Nanobody design against a RecA family profile 1 domain-containing protein from Agaricineae

Target sequence: MRLSNLVPSIPASLVASLEANGIRTEVDLLFSAPTFDIFRRLPAGTVTLQELLDYTSLVAELCAAPGVSAFEMYAKEEAARATDVELRSGNVELDSLLQGLGGRKVIEISGERGSGKSTLALNLLLHHLESCPENTALWIHTTGEFSPERTSEILNAKQIPASVLQRFQVSLAFDIDTMQTLLEDLRQLTDPRLRFLVLDCITPLLGPLLSAVTAQGHAIMTDFMRQLQTFSQEFGVTVIVSLL

Starting nanobody, numbered sequentially along the chain: DVQLVESGGGLVQPGGSLRLSCAASGRSLSTDLVGWFRQAPGKEREFVVAINWDGRTHDAVSLEGRFTISRDNAKNTVYLQINSLRPEDTAVYYCASGPVWPVGGSYSEDNFQYWGQGTLVTVSS

Predicted structure:
């Protein structure tokens, strides 16, 4: 890692002096010579010895964590975006509204029972599997209401090969504790091909919590949604959540 | 600390029947996919039968319906009834579970996250 990438945590003037003396990376600063010897090579008045020791310790701390350069961070973000796949419903007008929502995000679909939320989520999932033959998708249903018939109807209507069903997975979670356990189980998978997750519907999981104790229930809901966003970001998974 | 413990294995004569049990602790099996696998000496582990949360079962076609899986949610236990035992059924039988199951109905070891230690079934002449 170049020391210039740590500006402004390290003064730009110090970095310039260090570079002029052949110290360009954290390896150069930490391991090329004793700090006292590096200090003696710098122009008088650049830093005090104590300041250089303090900045050297700061560099050691910054690089002891899995620190990356700004360029490396940018390259990781571009690589992540290159694997993002736009959401497709199969409806041109709706798909234009969904542009930019694909990737590592949590997307909420809300509406009354019978409003087509599950059908929309299923369309999005099946199109993802068709577009991305290396990926799997998981549907978590909270009421036991999963429709193989609707799945078959969409496959036929969209001419999507039934072979995608080998990469379509389901799970059941009746309460928030089971849902949290399931997310932890998913973190333990050694082959993380999962890129698309549907939670249909989270309202039954949250209703008992919200009606029992307003402040406590809202804290649990906020924490759950934060855990879900963290999961999405860490594992590169698009998450669809349906609500009533 | 999830544990699956198989029991009920042993020595049995050809044509006999045997019932294996799989008791779970640290996790409820009631919403899991639960299955049985077996590994004969010198062979790869193979799928035998699985039961879904809704009670539907899936078995390996080559086993000709001789293997029946059932679940007792009150005891957090799954059973494997093996009928008309043959010498080729000699194997270590493993119980496995996981929260995720495939819609396509094809089962492999990758569908199961938790595994028991196995119980030996020997069918002798």
């Amino acid at each position: 890692m170049r020391l210039s990438n740590l500006v402004p945590s390290i003064p730009a003037s110090l970095v310039a002096s260090l570079e002029a003396n052949g110290i360009r990376t954290e390896v150069d600063l930490l391991f090329s010579a004793p700090t006292f010897d590096i200090f003696r090579r710098l122009p008088a008045g650049t830093v005090t010895l104590q300041e250089l020791l303090d900045y050297t310790s700061l560099v050691a701390e910054l690089c002891a964590a899995p620190g990356v350069s700004a360029f490396e961070m940018y390259a990781k973000e571009e690589a992540a975006r290159a694997t993002d796949v736009e959401l497709r419903s199969g409806n041109v007008e709706l798909d234009s509204l969904l542009q930019g929502l694909g990737g590592r995000k949590v997307i909420e679909i809300s509406g009354e029972r019978g409003s087509g939320k599950s059908t929309l989520a299923l369309n999005l999932l099946l199109h993802h599997l068709e577009s991305c033959p290396e990926n799997t998708a998981l549907w978590i249903h909270t009421t036991g209401e999963f429709s193989p018939e609707r799945t078959s109807e969409i496959l036929n209507a969209k001419q999507i090969p039934a072979s995608v069903l080998q990469r379509f997975q389901v799970s059941l979670a009746f309460d928030i504790d089971t849902m949290q356990t399931l997310l932890e189980d998913l973190r333990q998978l050694t082959d993380p091909r999962l890129r698309f997750l549907v939670l249909d519907c989270i309202t039954p999981l949250l209703g008992p919590l919200l009606s029992a104790v307003t402040a406590q229930g809202h804290a649990i809901m906020t924490d759950f949604m934060r855990q879900l966003q963290t999961f999405s970001q860490e594992f590169g998974v698009t998450v669809i959540v349906s609500l009533l | 600390d999830v544990q699956l413990v198989e029991s009920g294995g042993g020595l049995v004569q050809p044509g006999g029947s045997l019932r294996l049990s799989c008791a779970a602790s640290g996790r409820s099996l009631s919403t899991d996919l639960v299955g049985w696998f077996r590994q004969a000496p010198g062979k790869e582990r193979e799928f035998v039968v699985a039961i879904n949360w809704d009670g539907r079962t899936h078995d390996a076609v080559s086993l000709e319906g001789r293997f029946t899986i059932s679940r007792d949610n009150a005891k957090n236990t799954v059973y494997l009834q093996i009928n008309s035992l043959r010498p080729e059924d000699t194997a270590v039988y493993y119980c496995a579970s996981g929260p995720v199951w495939p819609v396509g109905g094809s089962y492999s070891e990758d569908n199961f996250q938790y595994w028991g230690q196995g119980t030996l079934v020997t069918v002798s002449s």

All structures and outcomes below were computed rather than measured, and remain unverified predictions.

Step 1. Mutating glycine 104 to arginine in CDR3 sharply decreased predicted affinity. The glycine had formed a backbone hydrogen bond with target Leu165, whereas the variant could not be placed reliably on the target. A long, positively charged side chain may have been unwelcome here. The starting design remained the baseline.

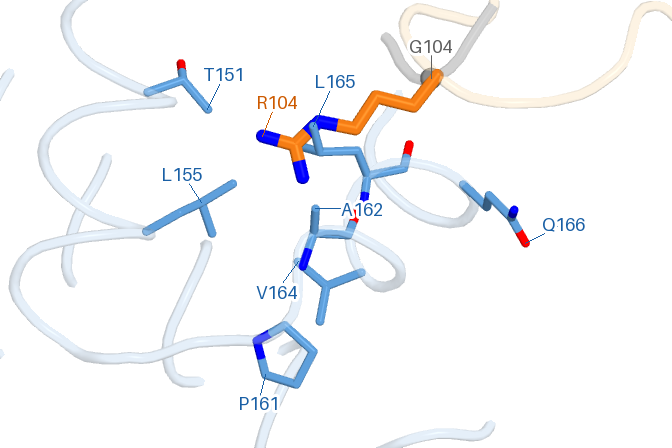
Glycine 104 to arginine, overlaid on the earlier pose near target Leu165 and Gln166, with the old side chain gray, the new one orange and target residues blue. The close-ups each come from a single predicted structure, whose polar contacts are dashed; a bond that most other predictions lack is treated as absent in the text.

Step 2. Changing threonine 31 to alanine in CDR1 left predicted affinity about the same. Both residues only grazed target Leu172, so the threonine's hydroxyl apparently contributed little in this design. The mutation was not kept.

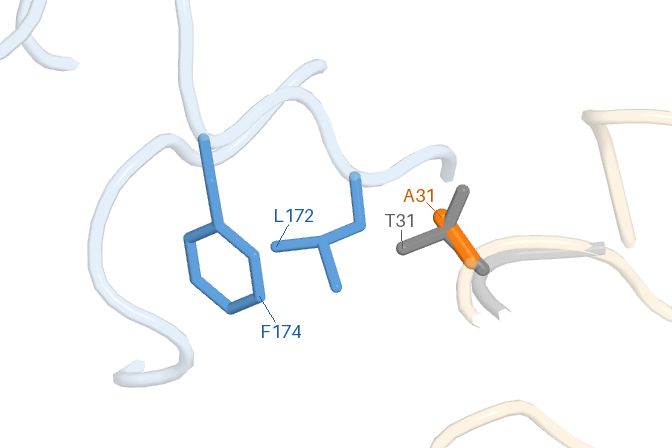
Threonine 31 to alanine, with target Leu172 and Phe174.

Step 3. The CDR1 mutation arginine 27 to glutamate gave a far poorer predicted binder. Arg27 had formed a salt bridge with target Asp185, and the variant had no dependable pose. The reversal probably replaced attraction with repulsion between like charges. Arg27 stayed.

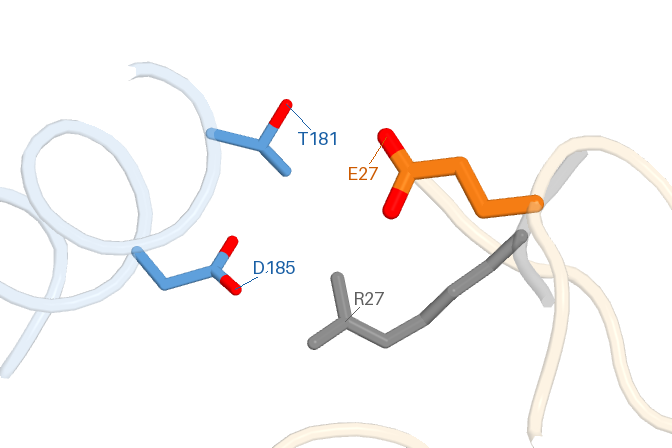
Arginine 27 to glutamate, overlaid on the earlier pose near target Thr181 and Asp185.

Step 4. With valine 100 changed to lysine in CDR3, predicted affinity decreased steeply. The valine had rested against Leu138 and Gln169 on the target's strands, and the lysine variant found no convincing placement. Lysine was likely too long for this partly hydrophobic site, and its charge costly to bury. The valine was retained.

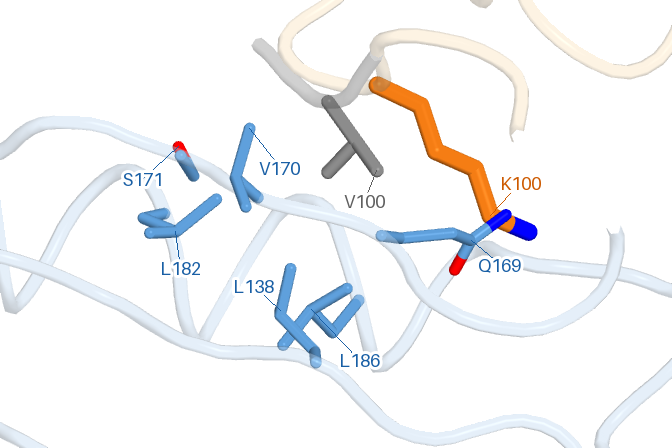
Valine 100 to lysine, overlaid on the earlier pose near target Leu138, Gln169 and Leu182.

Step 5. Mutating glycine 104 to leucine made no appreciable difference to predicted affinity. Leucine preserved the backbone hydrogen bond to target Leu165 and added contact with Leu165 and Gln166. There was evidently room for a side chain, but extra hydrophobic contact brought no net gain. The baseline was unchanged.

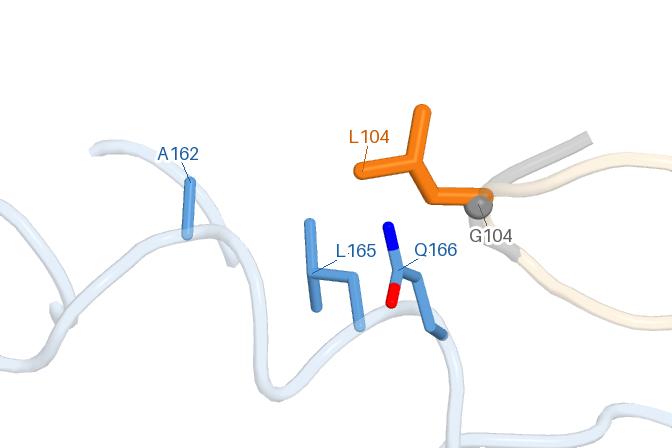
Glycine 104 to leucine, with target Ala162, Leu165 and Gln166.

Step 6. Replacing proline 99 with tryptophan in CDR3 decreased predicted affinity. The proline had lain against target Leu182 and Asp185 while its backbone hydrogen-bonded to target Ser171. The variant's pose was uncertain. Tryptophan may have crowded the site or removed rigidity that the loop needed, and it was dropped.

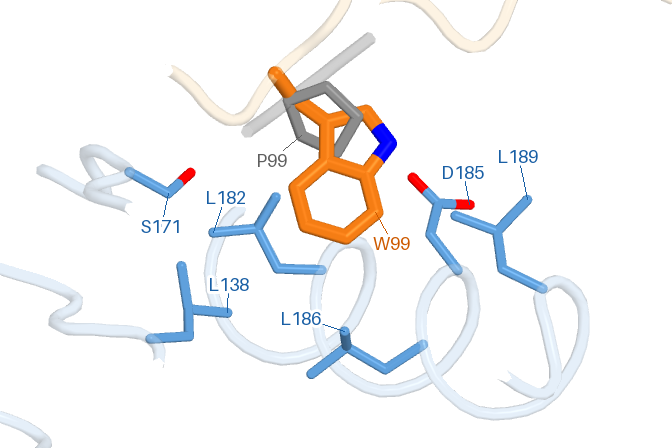
Proline 99 to tryptophan, with target Ser171, Leu182 and Asp185.

Step 7. Changing glycine 104 to aspartate produced a better predicted binder. Side-on contact with target Leu165 replaced the backbone hydrogen bond. Elsewhere, binder Trp53 gained contact with target Phe174, and binder Tyr114 settled against target Asp185. Given the arginine and leucine results, charge may have mattered more than bulk, although no salt bridge appeared to confirm this. The variant became the baseline.

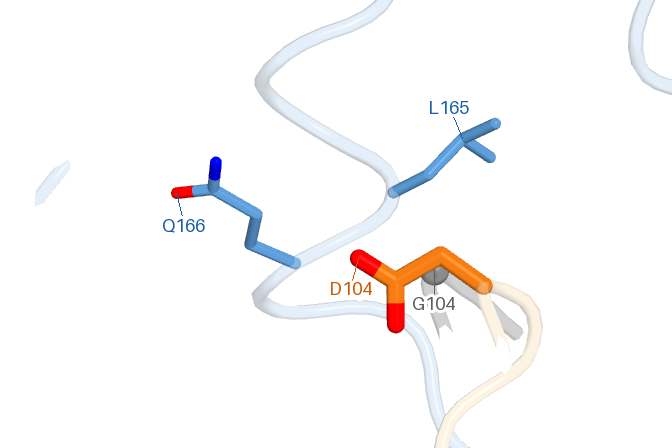
Glycine 104 to aspartate, with target Leu165 and Gln166.

Step 8. Predicted affinity decreased when tryptophan 101 in CDR3 was mutated to tyrosine. The backbone hydrogen bond and contact with target Val170 survived, but contact with target Ser171 was lost. The smaller ring probably covered this strand less well, and Trp101 was kept.

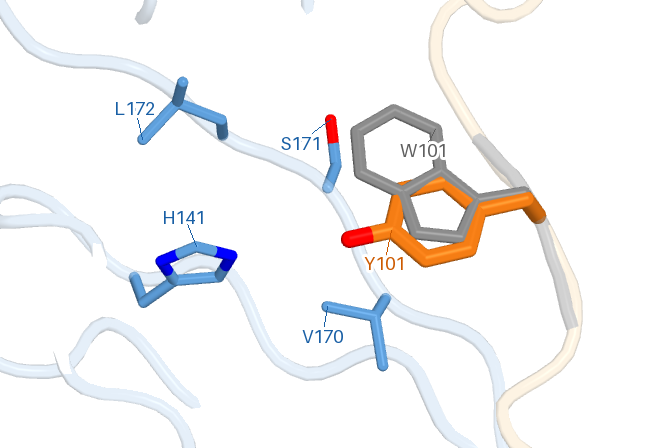
Tryptophan 101 to tyrosine, with target His141, Val170 and Ser171.

Step 9. The CDR3 mutation valine 103 to proline yielded a poorer predicted binder. Proline still touched target Phe146 and Phe168 but, having no amide hydrogen, lost the backbone hydrogen bond to Phe168. Binder Pro99 and Tyr114 also lost their close fit against target Asp185, as did binder Asp104 against target Leu165. The loop seemed to have loosened more widely, and the mutation was discarded.

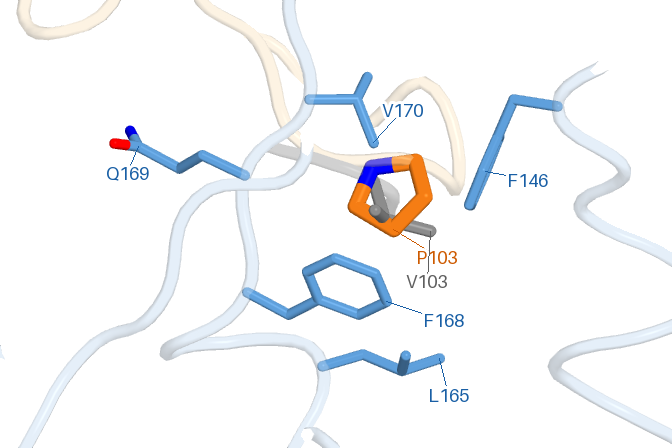
Valine 103 to proline, with target Phe146, Leu165 and Phe168.

Step 10. Mutating threonine 31 to aspartate caused a large decrease in predicted affinity. In this baseline Thr31 sat against target Leu172, but the variant could not be positioned with confidence. A carboxylate was presumably hard to accommodate beside that hydrophobic residue. The baseline stood.

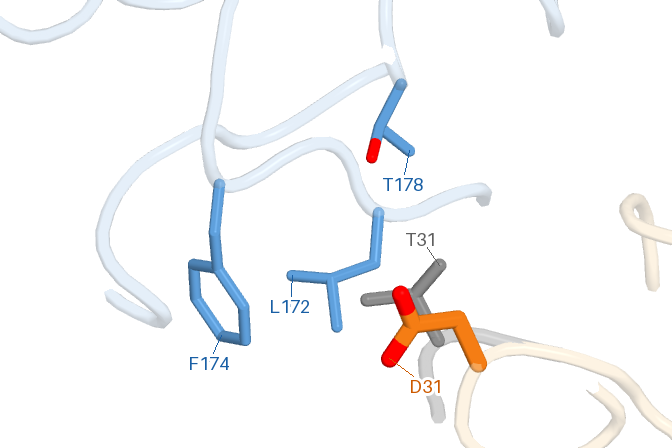
Threonine 31 to aspartate, with target Leu172, Phe174 and Thr178.

Step 11. Changing threonine 31 to leucine gave a much poorer predicted binder. No reliable pose emerged, although leucine would seem chemically suited to the threonine's neighbor, target Leu172. Together with the alanine and aspartate results, this suggested a tight space that accepted only small, uncharged residues. Thr31 remained.

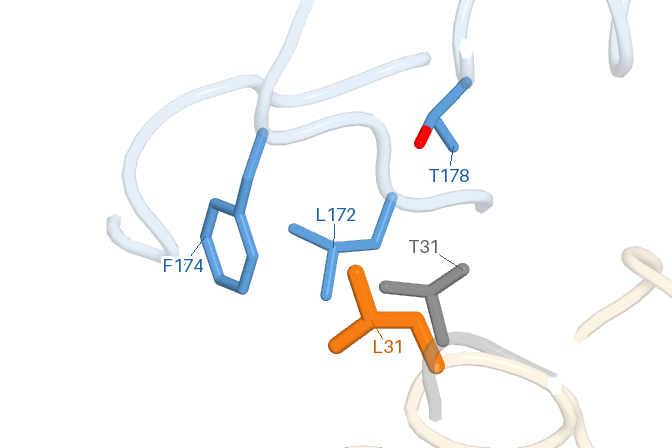
Threonine 31 to leucine, overlaid on the earlier pose near target Leu172, Phe174 and Thr178.

Step 12. Replacing tryptophan 101 with arginine greatly decreased predicted affinity. The tryptophan had lain along target Val170 and Ser171, while the variant had no well-defined placement. A flexible, charged chain was probably a poor substitute for a broad aromatic face, and it was not adopted.

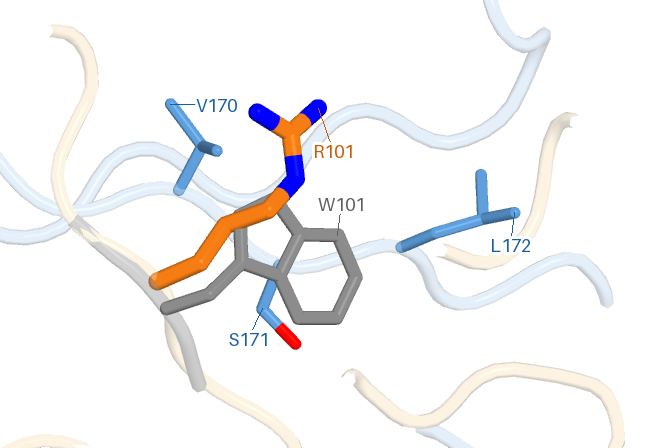
Tryptophan 101 to arginine, with target Val170, Ser171 and Leu172.

Step 13. Mutating tryptophan 101 to phenylalanine made a poorer predicted binder. Phenylalanine kept the backbone hydrogen bond to target Val170 and the contacts with Val170 and Ser171, and binder Val103 gained contact with target Gln169. The contacts did not explain the decrease, though tryptophan's larger surface may have mattered. The baseline was retained.

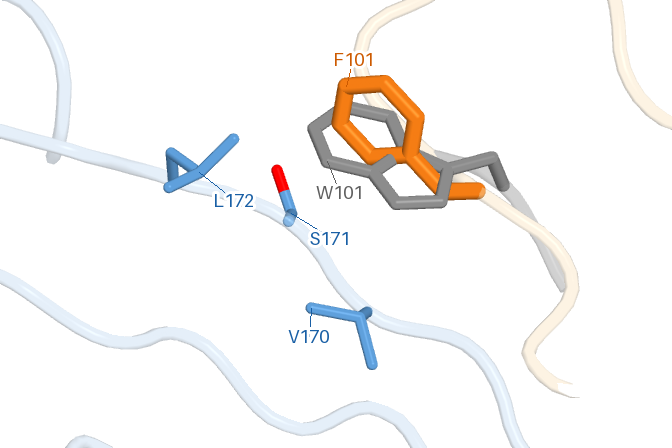
Tryptophan 101 to phenylalanine, with target Val170, Ser171 and Leu172.

Step 14. Changing glutamine 113 to leucine in CDR3 increased predicted affinity. Glutamine had rested on target Asp185, hydrogen-bonding to its backbone and to target Gln188. Leucine gave up those bonds but fitted against Asp185, Gln188 and Leu189 on the same helix, and binder Val103 gained contact with target Leu165. Covering nonpolar helix surface was apparently worth more than the polar bonds. The new baseline carried Asp104 and Leu113.

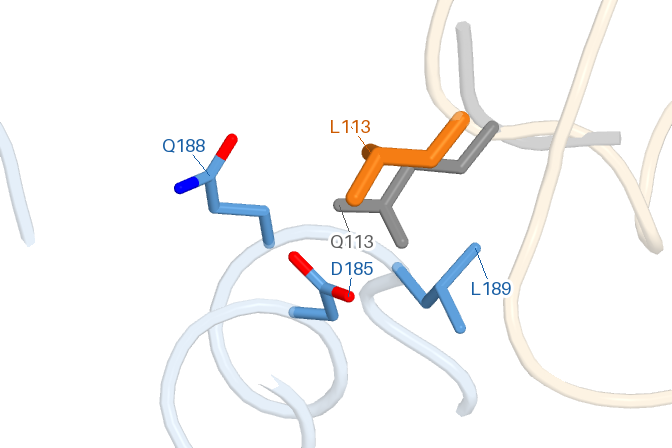
Glutamine 113 to leucine, with target Asp185, Gln188 and Leu189.

Step 15. The CDR2 mutation arginine 56 to aspartate gave a better predicted binder. Neither residue made lasting contact with the target, so the contacts offered no explanation. Longer-range electrostatics or an effect on loop shape may have been responsible. Asp56 joined Asp104 and Leu113 in the baseline.

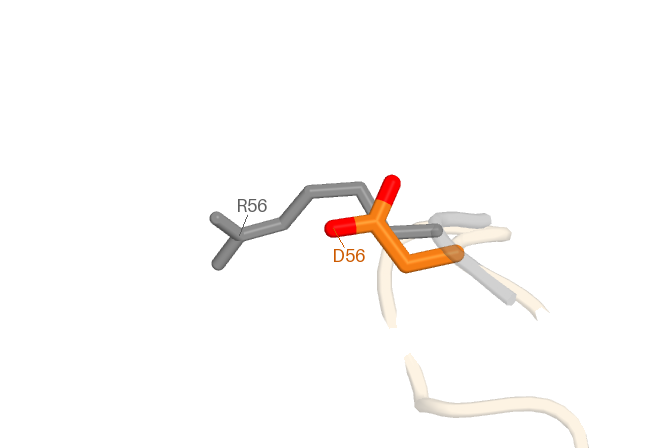
Arginine 56 to aspartate, with no target residue near enough to be drawn.

Step 16. With valine 100 mutated to tyrosine, predicted affinity decreased sharply. Tyrosine kept the contacts with target Leu138 and Gln169, reached target Ser171, Asp185 and Leu186, and hydrogen-bonded to the backbone of target Leu182 and Leu186. However, binder Thr31 lost touch with target Leu172 and Phe174, and binder Leu113 with target Gln188. The ring may have wedged the surfaces apart, consistent with a site also too small for lysine. Val100 stayed.

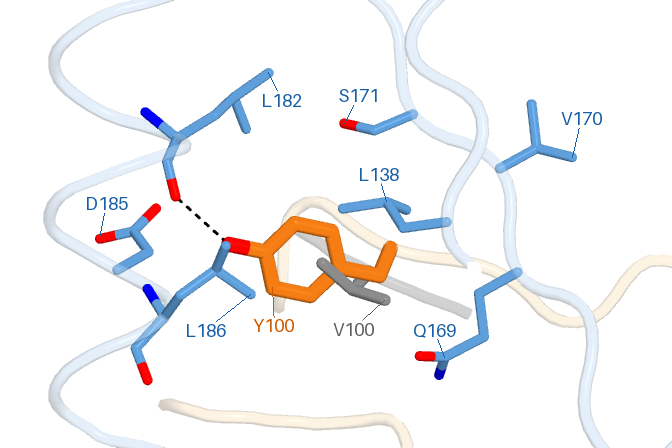
Valine 100 to tyrosine, with target Leu138, Gln169, Leu182 and Leu186.

Step 17. Mutating tryptophan 101 to tyrosine, now on the updated baseline, decreased predicted affinity. Tyrosine formed a hydrogen bond to target His141 and kept the backbone bond and contact with target Val170, but again lost target Ser171. The new bond apparently did not make up for the smaller ring, and the mutation was not kept.

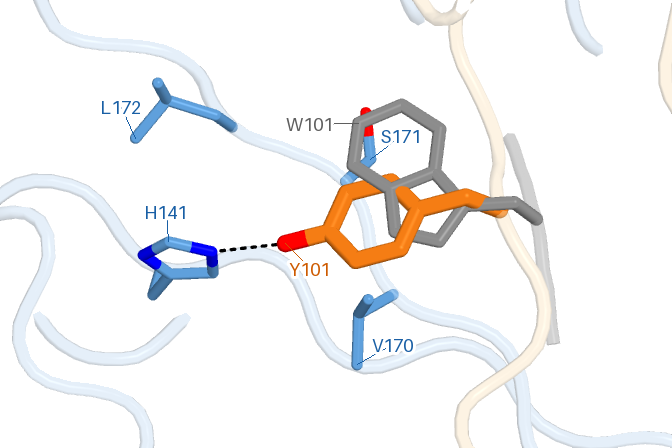
Tryptophan 101 to tyrosine, with target His141, Val170, Ser171 and Leu172.

The best design was the baseline from step 15, which combined glycine 104 to aspartate, glutamine 113 to leucine and arginine 56 to aspartate. It was a far better predicted binder than the starting nanobody, and its interface was modelled with confidence.

Final sequence: DVQLVESGGGLVQPGGSLRLSCAASGRSLSTDLVGWFRQAPGKEREFVVAINWDGDTHDAVSLEGRFTISRDNAKNTVYLQINSLRPEDTAVYYCASGPVWPVDGSYSEDNFLYWGQGTLVTVSS

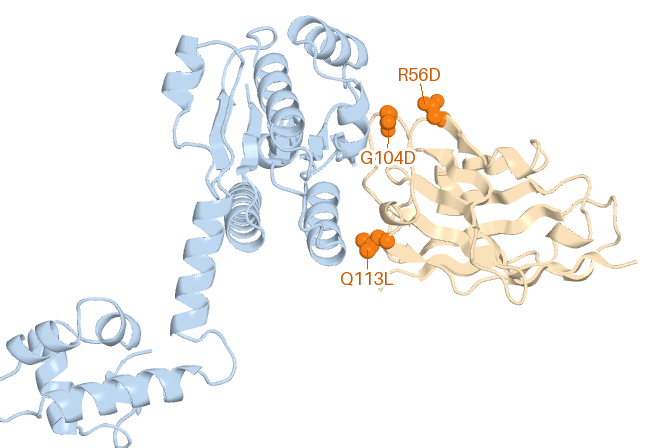
The whole final complex, with the target pale blue, the binder pale orange and the side chains that differ from the start as orange spheres.

For this target, the predictions favored a CDR3 lying along the strand from Phe168 to Ser171, held by backbone hydrogen bonds from binder Pro99, Trp101 and Val103. The preferred side chains were compact ones at binder positions 99 and 100 and tryptophan at 101, while valine at 103 met target Phe146 and Phe168 and left the backbone free to bond. On the adjacent helix, target Asp185 paired with binder Arg27 and Tyr114, and leucine at binder position 113 suited the surface around target Leu189. Near target Leu172, binder position 31 favored a small, uncharged residue, with binder Trp53 also covering this patch. Aspartate was favored at binder positions 56 and 104, for reasons that remained unclear.

The predictions argued against negative charge at binder positions 27 and 31, positive charge at 100, 101 and 104, larger residues at 31, 99 and 100, smaller rings at 101, and proline at 103. Added contacts alone were a poor guide, especially when they came at the expense of the fit elsewhere.